# Fitting an antibody to a charged patch on a MoaD/ThiS protein

Charged and polar groups are comfortable in water, so a binder that covers them has to replace the hydrogen bonds it takes away. That is the problem at this site on a MoaD/ThiS family protein from Candidatus Bathyarchaeota archaeon, where aspartates and lysines mingle with a few greasy side chains across strands, loops and a helical face.

All structures and outcomes here come from computer prediction, and real binding may differ.

Target sequence: MRVKIRLLGVLRDAGGLKEMIIDAPDGSTVGSIIKQMMADDDAIRKALWDESVNSPIPNALIMLDGVEVNNLQGTKTPTQPNQELVLLSVVHGG

Starting antibody Fv: VH: QVQLQQSGAEVKKPGESLKISCKGSGYVSINLYIGWVRQMPGKGLEWMGIIKVRRSETRYSPSFQGQVTISADKSISTAYMQWSSLKASDTAMYYCARTLVPYDEDTDIPENYLIDIWGQGTMVTVSS VL: DIQMTQSPSTLSASVGDRVTITCRASQSVSDVLAWYQQKPGKAPKLLIYQATNLKSGVPSRFSGSESGTEFTLTISSLQPDDFATYYCQQYYSAPFTFGQGTKLEIK

Modelled complex:
Amino acid sequence: MRVKIRLLGVLRDAGGLKEMIIDAPDGSTVGSIIKQMMADDDAIRKALWDESVNSPIPNALIMLDGVEVNNLQGTKTPTQPNQELVLLSVVHGG
Amino acid sequence: QVQLQQSGAEVKKPGESLKISCKGSGYVSINLYIGWVRQMPGKGLEWMGIIKVRRSETRYSPSFQGQVTISADKSISTAYMQWSSLKASDTAMYYCARTLVPYDEDTDIPENYLIDIWGQGTMVTVSS
Amino acid sequence: DIQMTQSPSTLSASVGDRVTITCRASQSVSDVLAWYQQKPGKAPKLLIYQATNLKSGVPSRFSGSESGTEFTLTISSLQPDDFATYYCQQYYSAPFTFGQGTKLEIK
Repeated sequence: MRVKIRLLGVLRDAGGLKEMIIDAPDGSTVGSIIKQMMADDDAIRKALWDESVNSPIPNALIMLDGVEVNNLQGTKTPTQPNQELVLLSVVHGG
Repeated sequence: QVQLQQSGAEVKKPGESLKISCKGSGYVSINLYIGWVRQMPGKGLEWMGIIKVRRSETRYSPSFQGQVTISADKSISTAYMQWSSLKASDTAMYYCARTLVPYDEDTDIPENYLIDIWGQGTMVTVSS
Repeated sequence: DIQMTQSPSTLSASVGDRVTITCRASQSVSDVLAWYQQKPGKAPKLLIYQATNLKSGVPSRFSGSESGTEFTLTISSLQPDDFATYYCQQYYSAPFTFGQGTKLEIK
């Protein structure tokens, strides 16, 4: 199953990539896809992951096919083939 | 979907070196893991090891540790297997395979290494 | 290392038969087990993952089950295309070992 990730803001700068593709088993959750992305890029992990709550949610707006995951099941929202995750960093001075 | 293209068949003599390749093409993901599986003539499948192509991080089966070298070039989405000195017992079909390594959002390190896409195989024949 | 013991080694059957192939792990592998089909001269193909989950595009006559460390692959009604060698593999703990294979032959 393929899921596309688009990075915006400081996440784009940290990863050096505007977009990436993650291959995951069918039924993988948003949280699982994000962890798989971070396993391949330490800079993205540092910019995104809040170790105190073990979650990306405090530091990023996460949208699945244009719908914010907080309006769904959060990071436990299941994904479907060829969906798009958009991650926008919300941790900045600006 | 990723497709795996392996290098062509090889006929070698004992003591010669060899490097075979496995190139991922199509929609290649950033989490490309390439495993290697040996099949001796008329025999079953043997898991040899795996490499995370983007980080060049390898894990070997103990049976193959020190017997072969697994490497990668992430710029061309390619994994390699290399022998410094071939033996007649190295005669086999060698498959590369895309491996899914799911991360559970509640755990640190997954051990689940599912092969779901296979290359066409590279036949290596070692005879004097 | 986790040994995977497959039985039978060879199975002769006719089109329309129901067949069962068994794979036993030497220790717990949870449900982290796959089944593969391999035809002569071809690469293996994934049939079932996570012991019971059918890979997309695999015919529904294939099914998997588990009980403790025993896993089964069942073909409910054999078709001509099903004559092949079948392998189980645990992918729970490295090294990710395969069973020795079961050759399913036409009777």

H: and L: mark the antibody's heavy and light chains, and unprefixed residues belong to the target. Numbering runs sequentially along each chain. Each round mutates the baseline, the best design so far.

## Round 1

In CDR-H3, H:Thr107 makes a backbone hydrogen bond to Lys35. Neither H:Ile109 nor L:Lys55 has a steady target contact. Does H:T107P/H:I109F/L:K55Q make the modelled association less stable?

Prediction: Yes, much less stable. No reliable pose emerges. Proline lacks a backbone NH and restricts loop shape, but any of the three mutations could contribute.

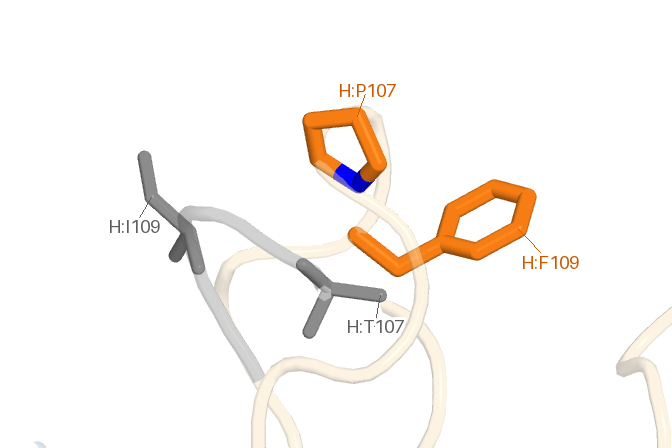
H:T107P/H:I109F with no target residue close enough to draw; in all close-ups, old side chains are gray, new ones orange and target residues blue. Dashes in these pictures mark polar contacts in a single prediction; the text follows the consensus of the predictions, so the two can differ.

## Round 2

H:Arg55, in CDR-H2, rests against Asp40 and forms a salt bridge with Asp42. Positions H:107 and H:109 also change again. What's H:R55K/H:T107P/H:I109F likely to do to binding?

Prediction: Likely diminish it sharply. The pose is again uncertain. Lysine preserves the charge, so suspicion leans toward the pair shared with round 1.

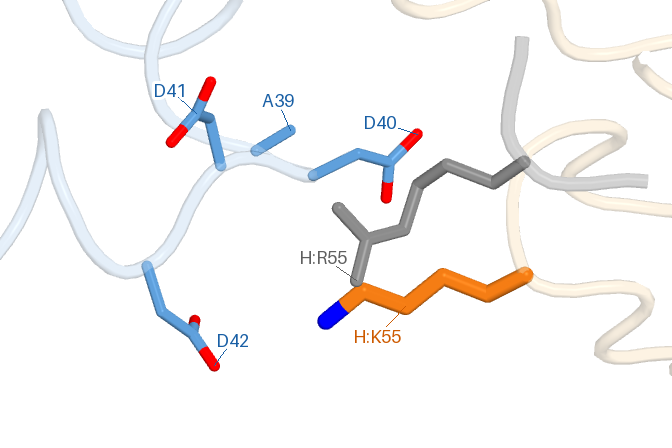
H:R55K beside Ala39, Asp40, Asp41 and Asp42.

## Round 3

H:Asn31, in CDR-H1, contacts Ile22 and Gln36 and hydrogen-bonds to the Asp23 backbone. In CDR-H3, H:Pro102 lies against Pro25, while H:Glu105 pairs with Lys76 and hydrogen-bonds to Thr29, Thr75 and Lys35. Is the H:N31L/H:P102I/H:E105N variant expected to hold on more tightly?

Prediction: Seemingly not; its grip loosens greatly. It cannot be placed with confidence. Losing both a hydrogen-bonding amide and a negative charge is a plausible cause.

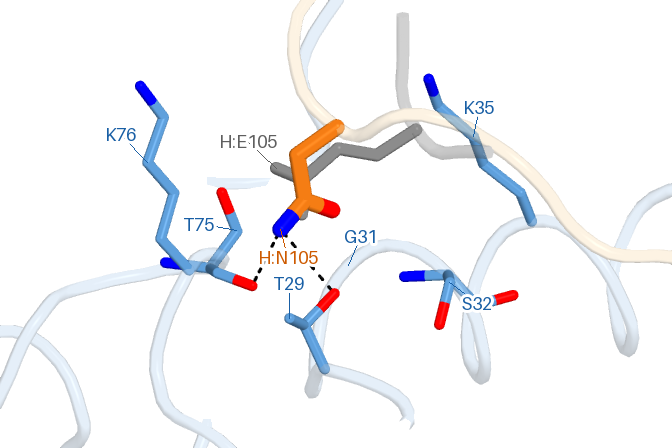
H:E105N with Thr29, Lys35, Thr75 and Lys76.

## Round 4

Besides H:Arg55, the Asp42 partner, this round changes H:Leu100, which leans on Asp23, and framework residue L:Tyr49, which grazes Asp26. Is it true that H:R55S/H:L100I/L:Y49L would leave predicted binding unaffected?

Prediction: No, binding would drop steeply. There is no dependable pose to inspect. Serine cannot form the salt bridge, and isoleucine's earlier branching may fit poorly.

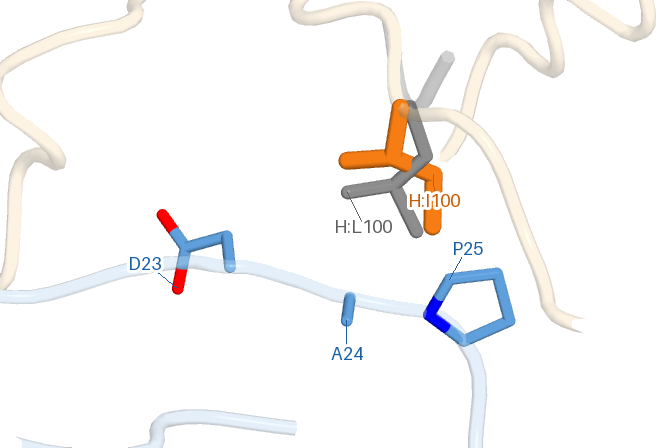
H:L100I overlaid on the baseline pose, near Asp23, Ala24 and Pro25.

## Round 5

H:Ser29 touches Ile21 and hydrogen-bonds to Asp23. H:Arg55 and H:Pro102 meet Asp42 and Pro25, respectively. Does H:S29N/H:R55A/H:P102A make the computed association less stable?

Prediction: Yes, it becomes less stable. H:Asn29 still bonds to Asp23 and H:Ala102 still meets Pro25, but H:Ala55 only brushes Asp40. The lost salt bridge, along with a lost backbone bond between H:Ile30 and Ile21, may outweigh new hydrogen bonds elsewhere.

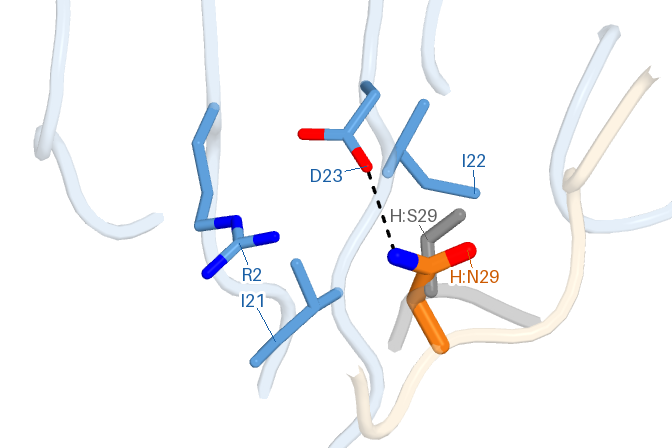
H:S29N with Arg2, Ile21, Ile22 and Asp23.

## Round 6

H:Ser29 and H:Asn31 both bond to Asp23. Between them, H:Ile30 nestles against Met20, Ile22 and Met37 and pairs backbones with Ile21. What's H:S29D/H:I30V/H:N31V likely to do to binding?

Prediction: Likely diminish it. No convincing pose is found. Aspartate could repel Asp23, while the valines offer less greasy bulk at H:30 and no side-chain hydrogen bond at H:31.

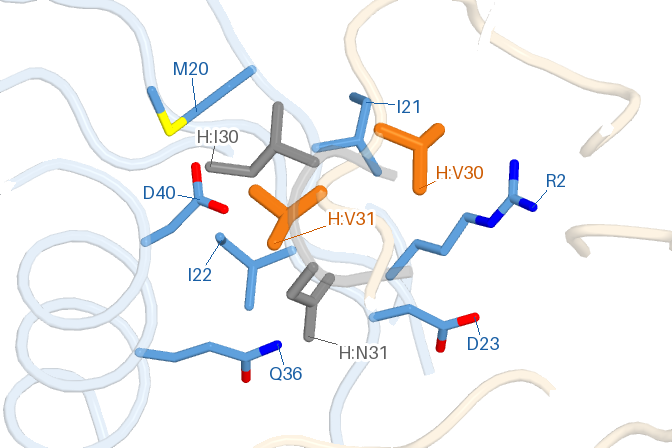
H:I30V/H:N31V with Met20, Ile21, Ile22, Asp23 and Gln36.

## Round 7

Only H:Thr107, with its backbone bond to Lys35, changes here. Is the H:T107P variant predicted to hold on more tightly?

Prediction: Seemingly not; its grip is far looser. Proline alone is enough to leave the pose unresolved in this background, perhaps by disturbing CDR-H3's shape or that bond.

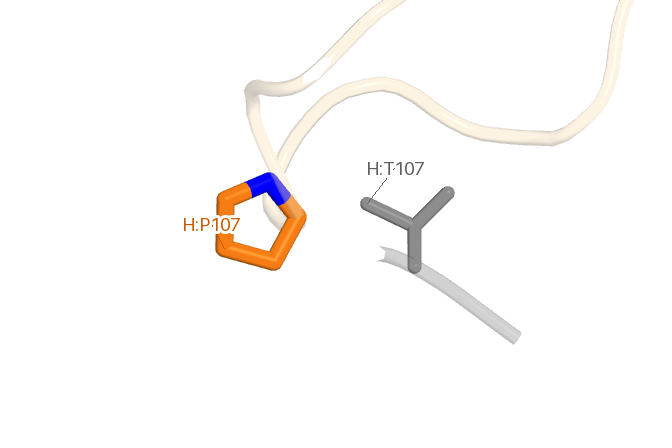
H:T107P overlaid on the baseline pose, with no target residue close enough to draw.

## Round 8

H:Arg55 pairs with Asp42, H:Pro102 sits on Pro25, and H:Thr107 bonds to Lys35. Is it true that H:R55K/H:P102H/H:T107P would leave modelled binding unaffected?

Prediction: No, binding would rise substantially. All three mutations enter the baseline. H:Lys55 keeps the salt bridge and adds a hydrogen bond to the Ala39 backbone. H:His102 merely skims Pro25 and Ser32, and H:Pro107 has no steady contact.

The contacts do not explain this reversal from round 7. Perhaps removing one proline lets the loop accommodate another, but no single mutation can take the credit.

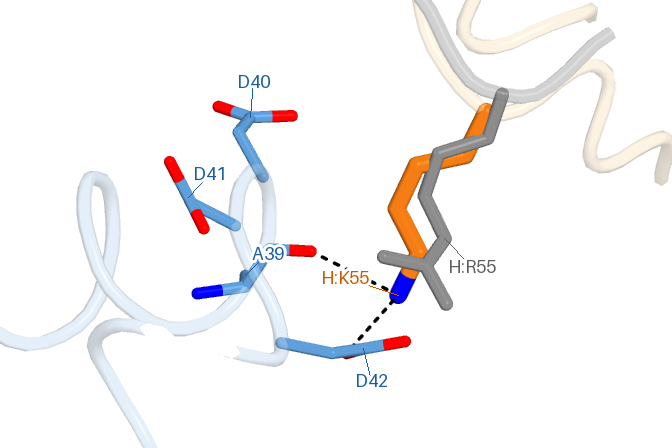
H:R55K with Ala39, Asp40, Asp41 and Asp42.

## Round 9

In this baseline, H:Tyr33 lies against Gln36 and Asp40 and hydrogen-bonds to both. Does H:Y33Q make the predicted association less stable?

Prediction: Yes, stability falls. H:Gln33 makes no lasting contact, probably because it lacks tyrosine's reach and flat surface. H:Lys52 gains a salt bridge to Asp40, but the like-charged H:Glu57 also ends up near that aspartate.

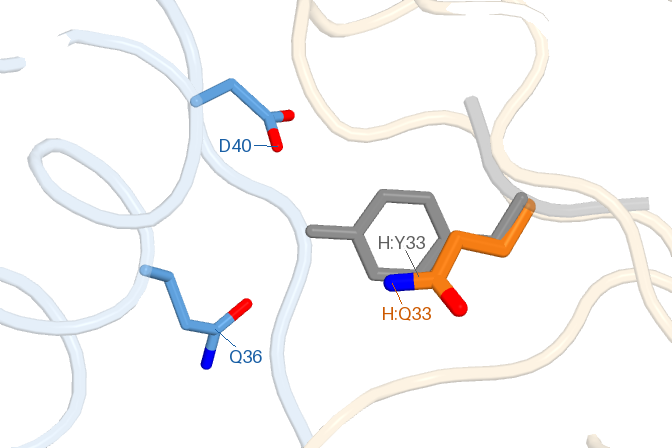
H:Y33Q with Gln36 and Asp40.

## Round 10

H:Lys52 currently has no steady contact, and H:His102 has only light ones. H:Glu105 fits against Gly31, hydrogen-bonds to Thr75 and pairs with Lys76. What's H:K52R/H:H102F/H:E105D likely to do to binding?

Prediction: Likely diminish it severely. H:Arg52 forms a salt bridge with Asp40 and H:Phe102 settles on Pro25. However, H:Tyr33 loses Asp40, and H:Asp105 scarcely reaches Thr29 and Lys76. Aspartate has the same charge as glutamate but may be too short here.

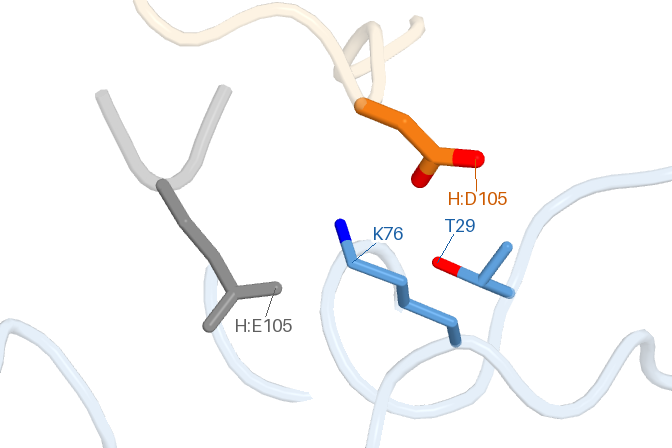
H:E105D near Thr29 and Lys76, with the earlier binder overlaid on the new pose.

## Round 11

H:Val101, in CDR-H3, lightly touches Pro25 and Gln36. Is the H:V101I variant expected to hold on more tightly?

Prediction: Seemingly yes. It becomes the baseline. H:Ile101 makes the same faint contacts, and H:Asn31 and H:Arg54 actually lose some, so the interface offers no clear explanation. The extra carbon might help support the loop.

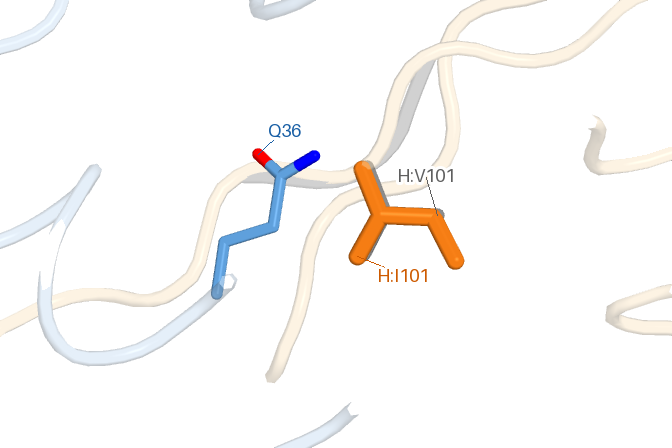
H:V101I beside Gln36.

## Round 12

H:Arg98 forms a salt bridge with Asp23, H:Asp104 makes a backbone bond to Lys35, and H:Glu105 engages Thr75 and Lys76. Is it true that H:R98K/H:D104A/H:E105D would leave computed binding unaffected?

Prediction: No, binding would drop. H:Lys98 and H:Ala104 preserve their predecessors' contacts. H:Asp105 bonds to Thr29 and Lys35 but gives up Thr75 and Lys76. As in round 10, short reach is a reasonable suspect, though H:Ser29 also loses its bond to Asp23.

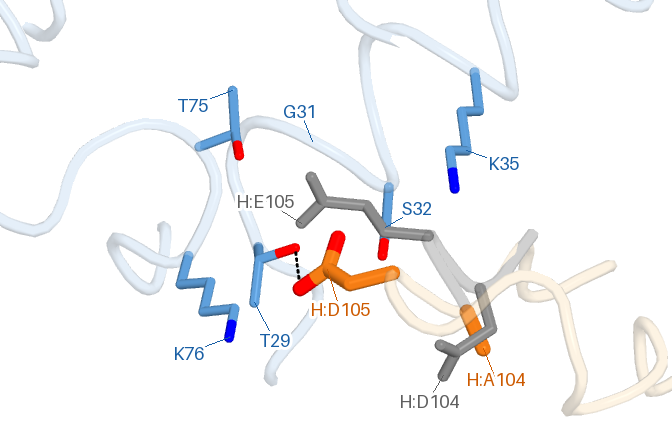
H:D104A/H:E105D with Thr29, Lys35, Thr75 and Lys76.

## Round 13

H:Lys52, in CDR-H2, now just grazes Asp40. Does H:K52Y make the modelled association less stable?

Prediction: Yes, far less stable. H:Tyr52 presses against Asp40 and hydrogen-bonds to it, but H:Tyr33 loses that residue and H:Lys55 loses its Asp42 salt bridge. As arginine may have done in round 10, the larger side chain seems to gain its contact at a neighbor's expense.

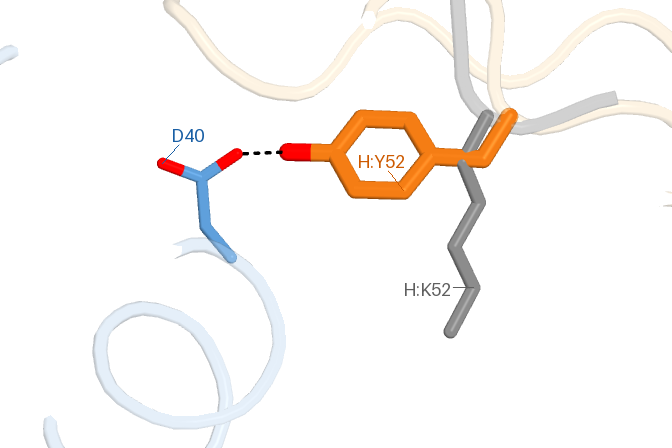
H:K52Y beside Asp40.

## Round 14

H:Val28 rests on Arg2 and Ile21. H:Asn31 contacts Ile22 and bonds to the Asp23 backbone, while H:Asp106 has no steady partner. What's H:V28D/H:N31Q/H:D106N likely to do to binding?

Prediction: Likely enhance it. All three are carried forward. H:Asp28 forms a salt bridge with Arg2 and still touches Ile21. The longer H:Gln31 hydrogen-bonds to Gln36 and Asp40, as H:Tyr33 gives up its own Asp40 bond. H:Ser29 shifts to the backbones of Ile21 and Asp23, and H:Asn106 stays unengaged. Better polar pairing along CDR-H1 probably helps, though the mutations are not tested separately.

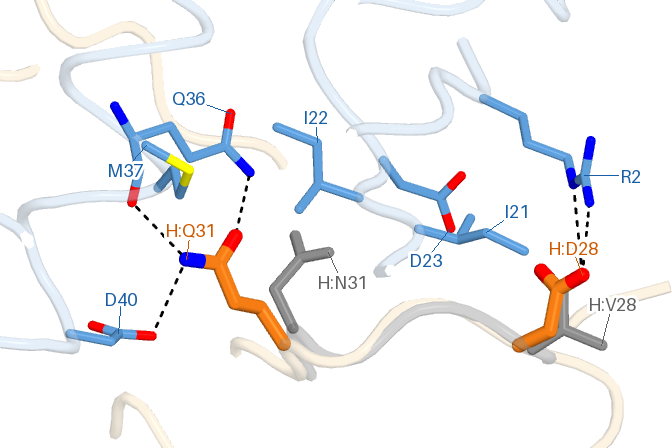
H:V28D/H:N31Q with Arg2, Ile21, Asp23, Gln36 and Asp40.

## Round 15

H:Ile30 contacts Met20 and pairs backbones with Ile21. H:Leu100 lies across Asp23, Ala24 and Pro25, and H:Asp104 bonds through its backbone to Lys35. Is the H:I30F/H:L100R/H:D104N variant predicted to hold on more tightly?

Prediction: Seemingly not; its grip loosens drastically. No trustworthy pose remains. Phenylalanine may crowd the strand, or arginine may suit leucine's partly nonpolar perch poorly.

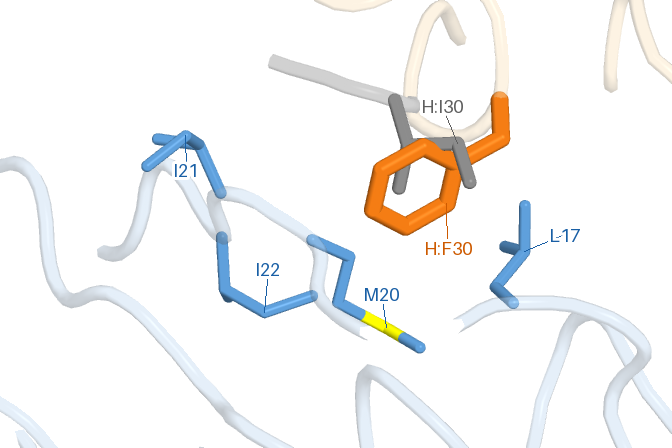
H:I30F with Leu17, Met20, Ile21 and Ile22.

## What the predictions favor

The best design comes from round 14 and carries H:V28D/H:N31Q/H:R55K/H:V101I/H:P102H/H:D106N/H:T107P. Its interface is modelled with confidence, and its predicted binding is far better than the starting antibody's.

Final sequence: VH: QVQLQQSGAEVKKPGESLKISCKGSGYDSIQLYIGWVRQMPGKGLEWMGIIKVRKSETRYSPSFQGQVTISADKSISTAYMQWSSLKASDTAMYYCARTLIHYDENPDIPENYLIDIWGQGTMVTVSS VL: DIQMTQSPSTLSASVGDRVTITCRASQSVSDVLAWYQQKPGKAPKLLIYQATNLKSGVPSRFSGSESGTEFTLTISSLQPDDFATYYCQQYYSAPFTFGQGTKLEIK

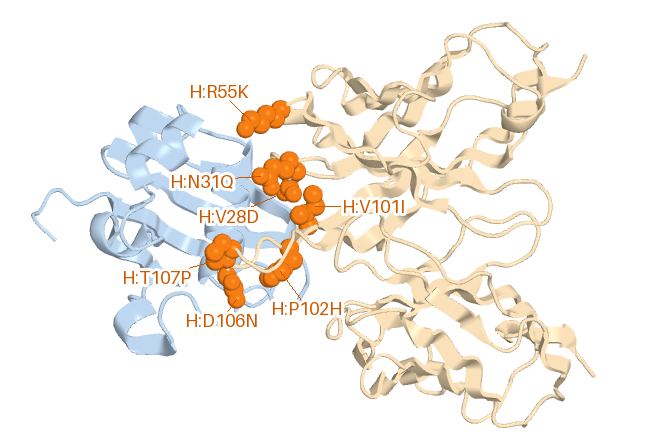
The final complex, with the target pale blue, the binder pale orange and side chains that differ from the start as orange spheres.

The predictions favor opposite charges with enough reach: H:Asp28 for Arg2, H:Lys55 for Asp42, H:Arg98 for Asp23 and H:Glu105 for Lys76. Hydrogen bonds fill the gaps, with small, polar H:Ser29 along the strand backbone, the H:Gln31 amide at Gln36 and Asp40, L:Tyr49 at Asp26, and the H:Asp104 backbone at Lys35.

Medium-sized aliphatic side chains appear to suit H:30, against Met20, and H:100, against Ala24 and Pro25. Isoleucine is preferred to valine at H:101, and the H:Tyr103 ring covers Lys35, Gln36 and Ala39.

The single mutations argue against tyrosine at H:52, glutamine at H:33, and proline at H:107 without accompanying changes. More tentatively, since these appear only in combinations, the predictions discourage a greasy H:31, an uncharged H:55 and a shortened H:105. Around Asp40 especially, they favor new contacts that leave the neighboring salt bridge to Asp42 intact.